Client: A phenylalanine stands out on the last helix of my target, a phosphoserine phosphatase from Acidimicrobiia, and I have a 63-residue minibinder drawn against it.

Target sequence: MEGVVTPEIWIAVASRTGISELRRTTREEPNYQKLMNRRIAILNEYKIPLSLIRDVISELDVLEGSRAFLDGLRRNYQVVLLSDTFEQFADHFMTQLGYPHLLCHRLIVEAGQITRFVPRVEDAKRRAVLGYQELGYHITAVGDSHNDVNMLQQAEAGCLFRAAPGLPDKYPDLVSLEAYDELTKWIDFSAGN

Starting binder: SYAESEVFNLLIEYLRAGMSDEEIERELVAFMRENSGDPAFRALLTEEYLERLRKYRRAYNER

Backbone model:
């Protein structure tokens, strides 16, 4: 979802709060649980409520052309967004995307304050693909970053879309594309259309 | 399959380089033949798969 149809939010949250540590990503801390636990600790230290984070997100937009891309796909395919985001963060972007099917996580919130991240399952994106395959679906998957590779390699066809420099070279077994129209045509090719 | 992805990545590279349809097909077939010791690449040497690649090229060039 992020980097394919939606932006990252933590740069904007860091800018609004003046807390530069909130800019850290999975690039600096590959363990997502540790990264989120640190973010939650910072939010609690500075008394940043969920409502402030939601206000920051409300000022962001989905990526240019992403809604039209998604609408085009949904005419011919069952589309699911897989994200490590949270139900409490997603509403604004889901409104802009026309409420596609989303599988993500949930935050624990008490009195307007984020207190805990408990992941739904380990390796959630790859396990979602595996679950659909066990139901007899042929899966074409798209992602942009290292944390998507397990999902992409599990699918019958996987693509890196606008990936970080050097990532396509590391995974020559994945298709690498840069534009939504290339991506749509590759999805059609992969599906036999 | 990893073989289909590698062939497709070459197809995209050749399309972006502005290579002719004939040259693209020649180079993709040569690549699959050079790697045909691997059954995954050998399995792609079919008229059916070549026609799928041609369909993608036509769609790409319709801009």
């Amino acid at each position: 979802m992020e980097g394919v149809v939606t932006p990252e939010i933590w740069i904007a949250v860091a800018s609004r709060t003046g807390i530069s540590e909130l800019r850290r990503t999975t690039r600096e801390e590959p363990n997502y649980q540790k990264l989120m636990n640190r973010r939650i600790a910072i939010l609690n230290e500075y008394k940043i409520p969920l409502s402030l984070i939601r206000d920051v997100i409300s000022e962001l937009d989905v990526l240019e052309g992403s809604r039209a891309f998604l609408d085009g796909l949904r005419r011919n395919y069952q589309v699911v967004l897989l994200s490590d985001t949270f139900e409490q963060f997603a509403d604004h972007f889901m409104t802009q995307l026309g409420y596609p099917h989303l599988l993500c996580h949930r935050l624990i919130v008490e009195a307007g304050q984020i207190t805990r991240f408990v992941p739904r399952v380990e390796d959630a994106k790859r396990r979602a693909v595996l679950g659909y395959q066990e139901l007899g679906y042929h899966i074409t998957a798209v992602g942009d970053s290292h944390n998507d590779v397990n999902m992409l390699q599990q699918a019958e066809a996987g693509c890196l879309f606008r990936a970080a420099p050097g990532l396509p070279d590391k995974y020559p077994d994945l298709v690498s594309l840069e534009a939504y129209d290339e991506l749509t045509k590759w999805i059609d090719f992969s599906a036999g259309n | 399959s990893y073989a289909e992805s590698e062939v497709f990545n070459l197809l995209i590279e050749y399309l972006r380089a502005g290579m002719s349809d004939e040259e693209i097909e020649r180079e993709l077939v040569a690549f699959m033949r050079e790697n045909s010791g691997d059954p995954a690449f050998r399995a792609l040497l079919t008229e059916e798969y070549l026609e799928r690649l041609r369909k993608y090229r036509r769609a790409y060039n319709e801009r």

Consultant: All structures and binding effects here are computed, not measured. That phenylalanine is the target's F189. Binder helix 4 lies against it and K185, while binder helix 1 runs along the target's loop and strand from P172 to L177. Each step is compared with the parent sequence, the best binder so far.

Client: Take E to I at position 6 and I to M at position 12. Binder E6 grazes target P172, and I12 rests on target L177. Is predicted binding unaffected?

Consultant: No, it rises, and this becomes the parent sequence. I6 still only grazes P172, but M12 reaches target E182 as well as L177. Methionine's longer, flexible chain may bridge strand and helix, though either replacement could contribute.

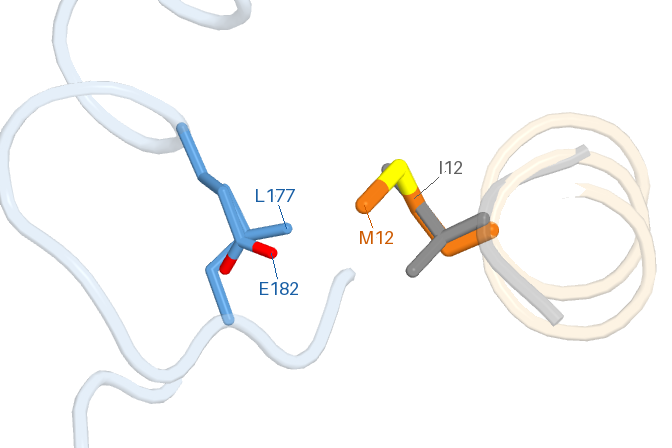
I to M at position 12 beside L177 and E182, with the old side chain gray, the new one orange and target residues blue. Throughout, dashed lines are the polar contacts of just the one model drawn; a bond that most other predictions lack is treated as absent in the text.

Client: Do N to Y at position 9 and Y to F at position 56 improve the modelled fit? N9 hydrogen-bonds to the target backbone at L174 and S176, and Y56 lies against target K185 and F189.

Consultant: No, predicted binding is far worse, with no reliable placement of the binder. A bulky tyrosine probably cannot reproduce the amide's backbone bonds, although losing the hydroxyl at 56 may also matter.

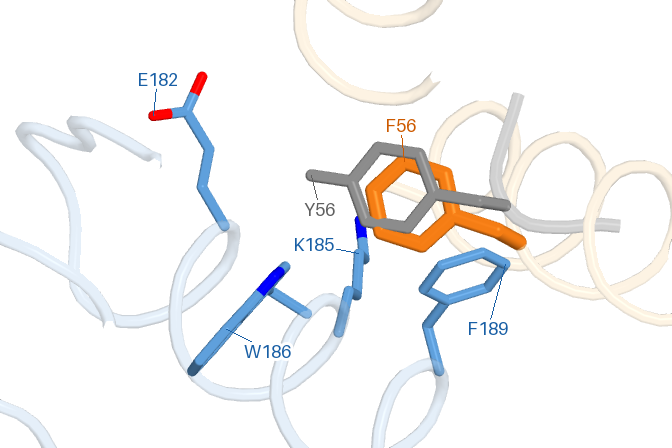
Y to F at position 56, with target E182, K185, W186 and F189.

Client: Is Y to R at position 2, with L to M at position 53, predicted to bind better or worse? Y2 contacts target D173, and L53 contacts target F189.

Consultant: Neither; about the same, so the parent sequence stays. Both new residues keep those partners. R2 forms no salt bridge with D173, and methionine seems an adequate hydrophobic substitute for leucine.

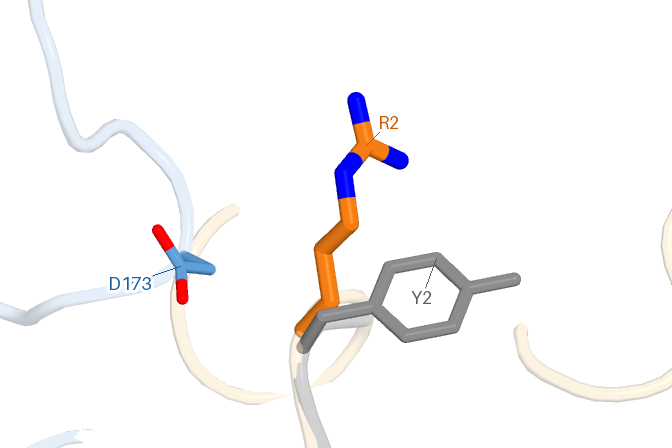
Y to R at position 2, with target D173.

Client: Would S to G at position 1 and Y to V at position 56 leave predicted binding unchanged? S1 brushes target E156, and Y56 covers K185 and F189.

Consultant: No, it drops. G1 has no lasting contact, and V56 reaches only F189. Binder Y60 picks up K185, while M12 loses L177. Valine is probably too short to span both of the tyrosine's partners.

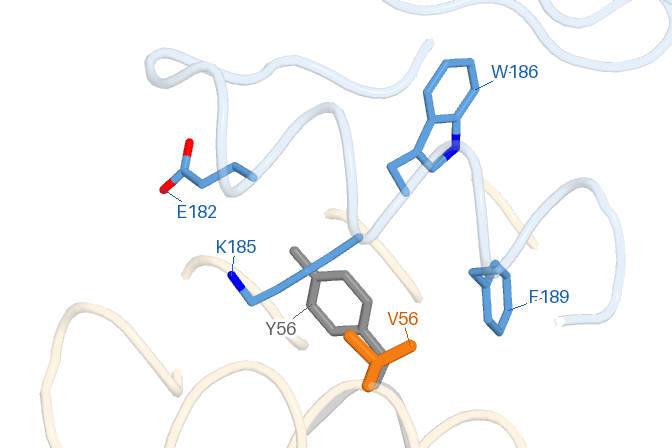
Y to V at position 56, with target E182, K185, W186 and F189.

Client: Do I to D at position 6 and F to I at position 8 make a better modelled interface? I6 skims P172, and F8 nestles among target V175, W186 and F189.

Consultant: No, predicted binding is much weaker, and the binder's position becomes uncertain. Isoleucine may underfill that hydrophobic patch, and aspartate could be repelled by target D173.

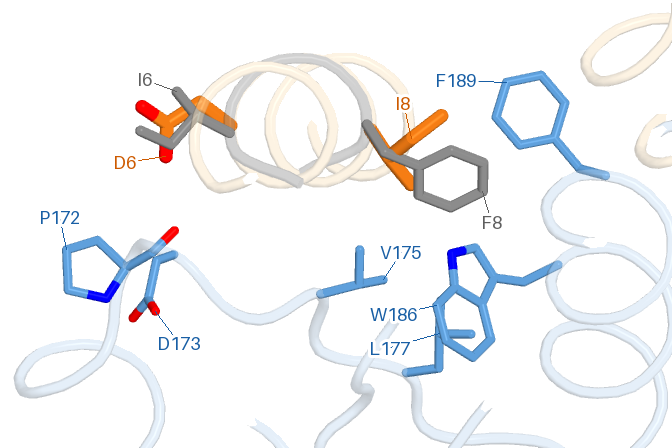
F to I at position 8 and I to D at position 6, with target P172, D173, V175, W186 and F189.

Client: How does the prediction compare for F to I at position 8, R to K at position 52 and L to I at position 53? All three old residues touch F189, F8 also meets V175 and W186, and R52 hydrogen-bonds to the F189 backbone.

Consultant: Far worse than the parent sequence. All still touch F189, but I8 loses W186 and K52 loses the hydrogen bond. These conservative replacements apparently lack the reach or shape required, though their effects cannot be separated.

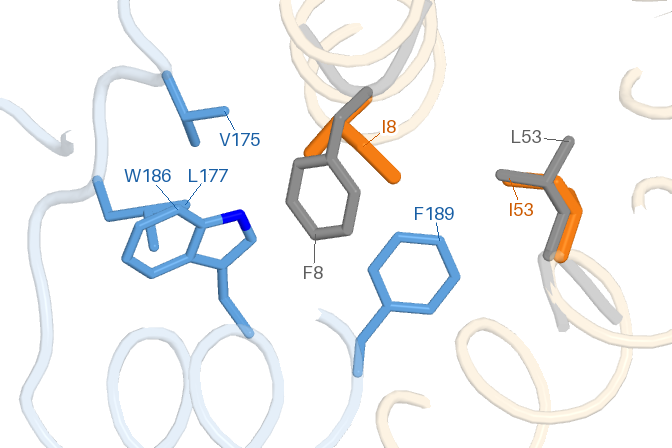
F to I at position 8 and L to I at position 53, with target V175, L177, W186 and F189.

Client: Is predicted binding indifferent to I to W at position 6, R to S at position 52 and Y to D at position 60? I6 grazes P172, R52 holds F189, and Y60 brushes target E182 and K185.

Consultant: No, it falls sharply. W6 settles against P172, but S52 hardly reaches F189 and D60 only brushes K185. Losing arginine's packing and hydrogen bond plausibly outweighs anything tryptophan adds.

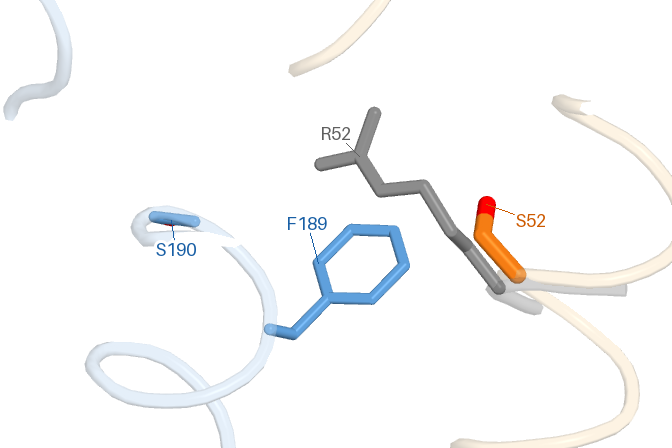
R to S at position 52, with target F189 and S190.

Client: Does the modelled fit improve with I to V at position 6, R to I at position 16 and K to Y at position 55? I6 skims P172, R16 forms a salt bridge with target E182, and K55 lies on target N193, bonding to its backbone.

Consultant: No, predicted binding worsens greatly, and no dependable pose emerges. Isoleucine cannot form the salt bridge, and tyrosine may not replace lysine's bond. Either loss could be responsible.

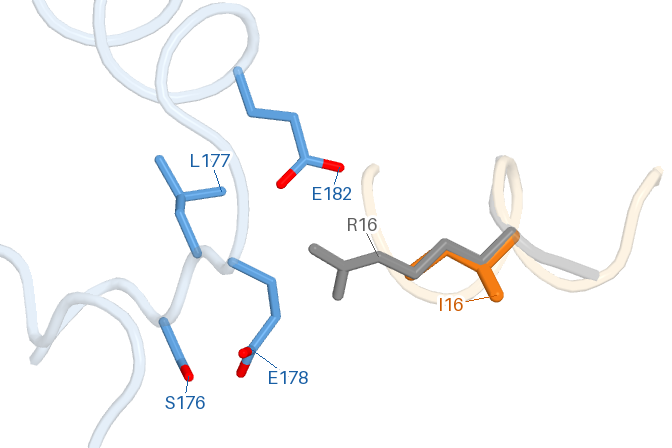
R to I at position 16, overlaid on the earlier design's pose, with target S176, L177, E178 and E182.

Client: Better or worse in the model: N to Y at position 9 with R to Y at position 63? N9 bonds to the target backbone, and R63, paired with target D181 at the start, now only grazes K185.

Consultant: Far worse, without a trustworthy pose. Tyrosine at 9 has now fared badly with different partners, which suggests the asparagine matters, without isolating it.

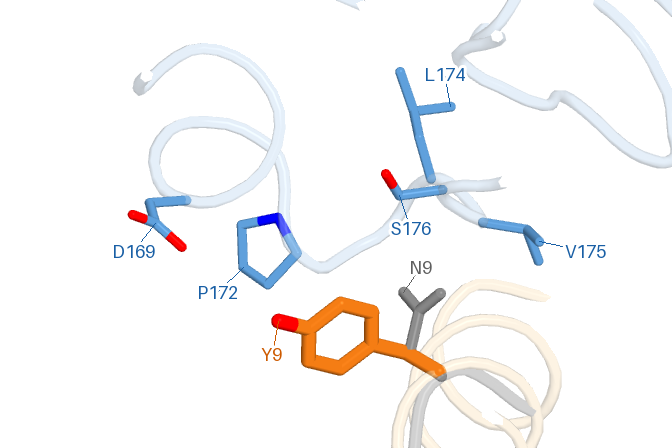
N to Y at position 9, overlaid on the earlier design's pose, with target P172, L174, V175 and S176.

Client: Would S to A at position 5, I to R at position 6 and M to I at position 12 leave predicted binding unaffected? S5 touches target D173 and L174 and bonds to the D173 backbone, I6 grazes P172, and M12 spans L177 and E182.

Consultant: Yes, essentially, so the parent sequence stays. A5 keeps the packing without the bond, and I12 loses E182. R6 rests on P172 and makes a salt bridge with D173, so gains and losses may cancel.

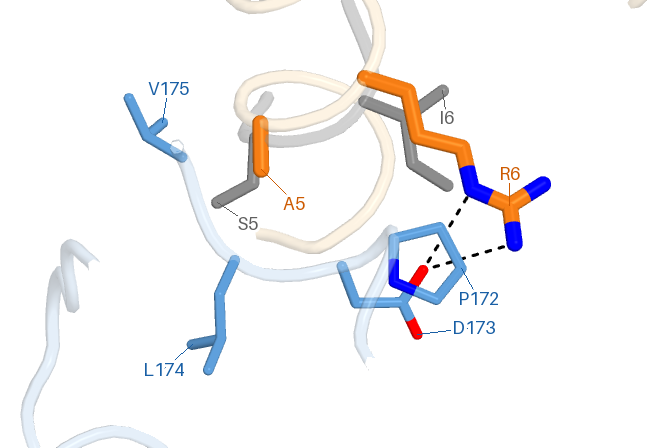
S to A at position 5 and I to R at position 6, with target P172, D173, L174 and V175.

Client: Do N to E at position 9 and Y to F at position 56 help the modelled interface? N9 bonds to L174 and S176, and Y56 covers K185 and F189.

Consultant: No, predicted binding is much poorer, and the pose is unresolved. Unlike asparagine, charged glutamate cannot donate a hydrogen bond to a backbone carbonyl. F56 appears only alongside replacements at 9, so its own effect is unknown.

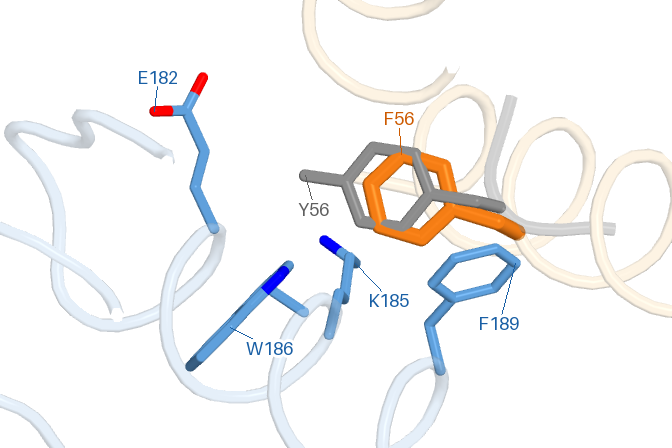
Y to F at position 56, with target E182, K185, W186 and F189.

Client: Where does the prediction put R to E at position 52 with R to V at position 63? R52 packs and bonds at F189, and R63 brushes K185.

Consultant: Far below the parent sequence. E52 touches F189 without the hydrogen bond, and V63 has no persistent contact. Carbonyls at a helix end generally favor a positive donor, so glutamate is probably a poor match.

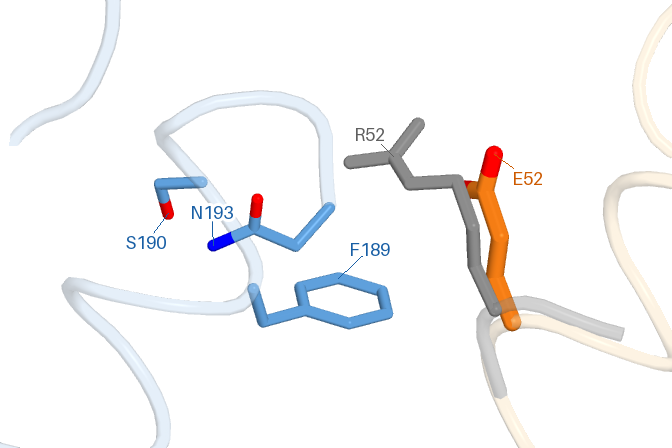
R to E at position 52, with target F189, S190 and N193.

Client: Are I to N at position 6 and R to A at position 63 neutral for predicted binding? The old residues only skim P172 and K185, respectively.

Consultant: No, it drops steeply. N6 gains a hydrogen bond to D173, and A63 lightly touches D181 and K185. These contacts do not explain the loss.

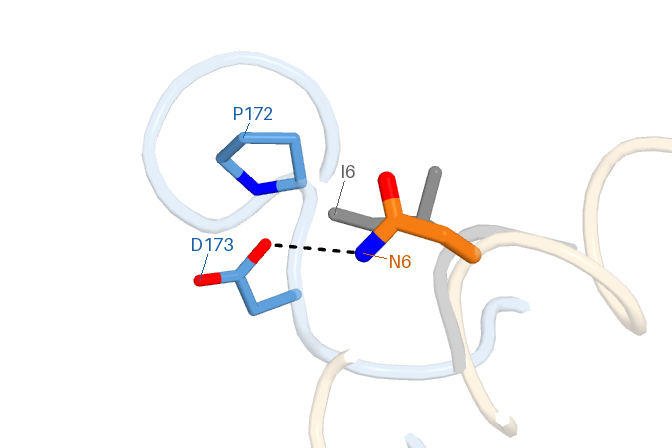
I to N at position 6, with target P172 and D173.

Client: Do S to M at position 5 and A to D at position 59 improve modelled complementarity? S5 sits against D173 and L174, and A59 against K185.

Consultant: No, predicted binding is far weaker. M5 contacts target A157, D173, V175 and W186 but lacks serine's bond, and binder Y2 loses D173. D59 keeps K185 and bonds to it through the binder backbone. Methionine may wedge helix 1 out of place, or aspartate may suit this acidic target helix poorly.

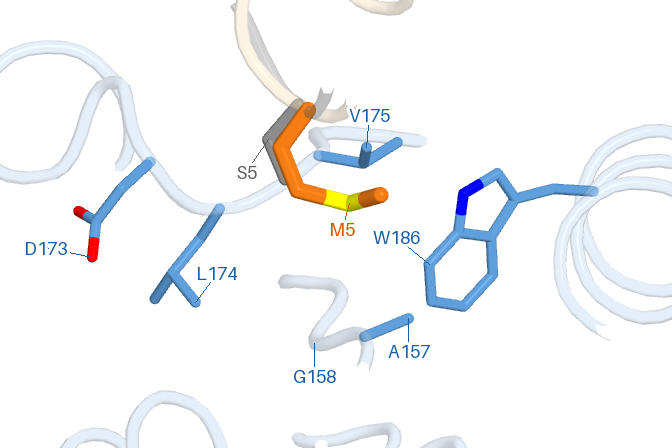
S to M at position 5, with target A157, D173, L174, V175 and W186.

Client: Is S to A at position 5, with R to M at position 63, predicted better or worse? S5 bonds to the D173 backbone, and R63 grazes K185.

Consultant: Better, and both enter the parent sequence. A5 still fits against D173 and L174, while M63 lies along D181 and K185. Methionine plausibly offers reach without a positive charge beside lysine, though neither replacement is tested alone.

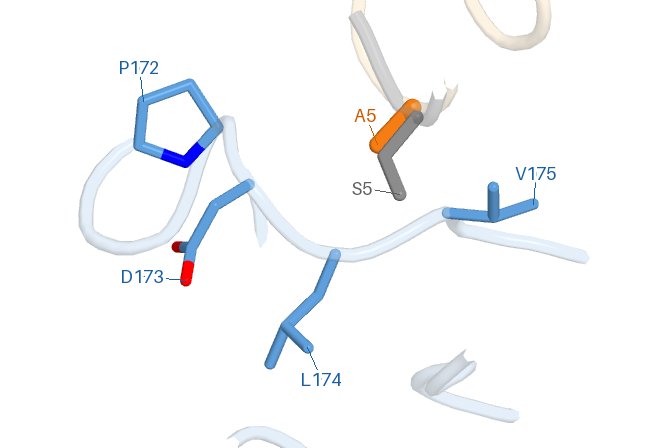
S to A at position 5, with target P172, D173, L174 and V175.

Client: Would S to I at position 1, Y to H at position 2 and Y to F at position 49 leave predicted binding as it is? S1 brushes E156, Y2 contacts D173, and Y49 contacts F189.

Consultant: No, it rises, and all three are kept. Each retains its partner, so the contacts leave the gain unexplained. The F189 contact seems not to need a hydroxyl at 49.

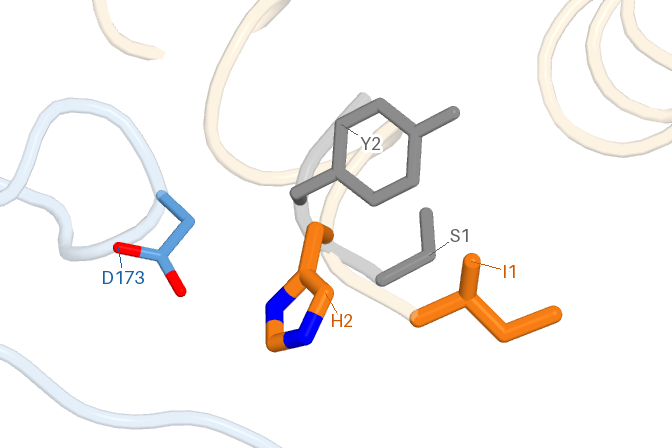
Y to H at position 2 and S to I at position 1, with target D173.

Client: Which design is best overall?

Consultant: That one, with a confidently modelled interface and far better predicted binding than the start: IHAEAIVFNLLMEYLRAGMSDEEIERELVAFMRENSGDPAFRALLTEEFLERLRKYRRAYNEM

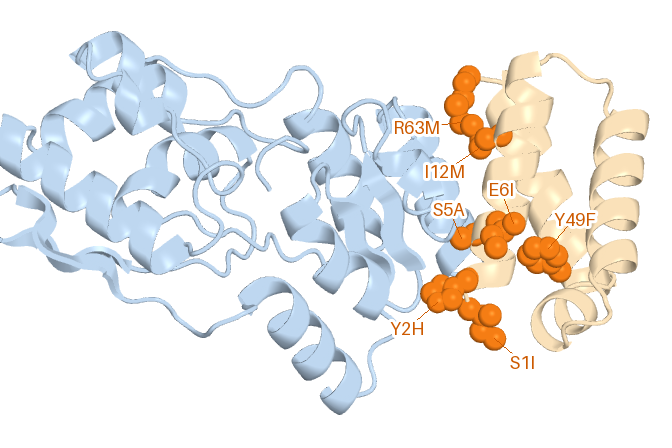
The final complex, with the target pale blue, the binder pale orange and side chains that differ from the start as orange spheres.

Client: What does this target want from a binder?

Consultant: The predictions favor a hydrophobic cluster around target F189: aromatic rings at binder positions 8, 49 and 56, with leucine or methionine at 53. They favor keeping polar anchors too, namely N9 on the target's backbone around L174 and S176, R52 on the F189 backbone, R16 on E182 and K55 on N193. Methionines suit positions 12 and 63, lying along the target's L177 and E182, and D181 and K185, while 5 and 59 do well as alanine.

Because replacements come in groups, individual blame is tentative. Still, the predictions argue against shrinking binder residues 8 or 56, replacing the polar anchors, adding bulk at 5, or putting acidic side chains against this already acidic surface.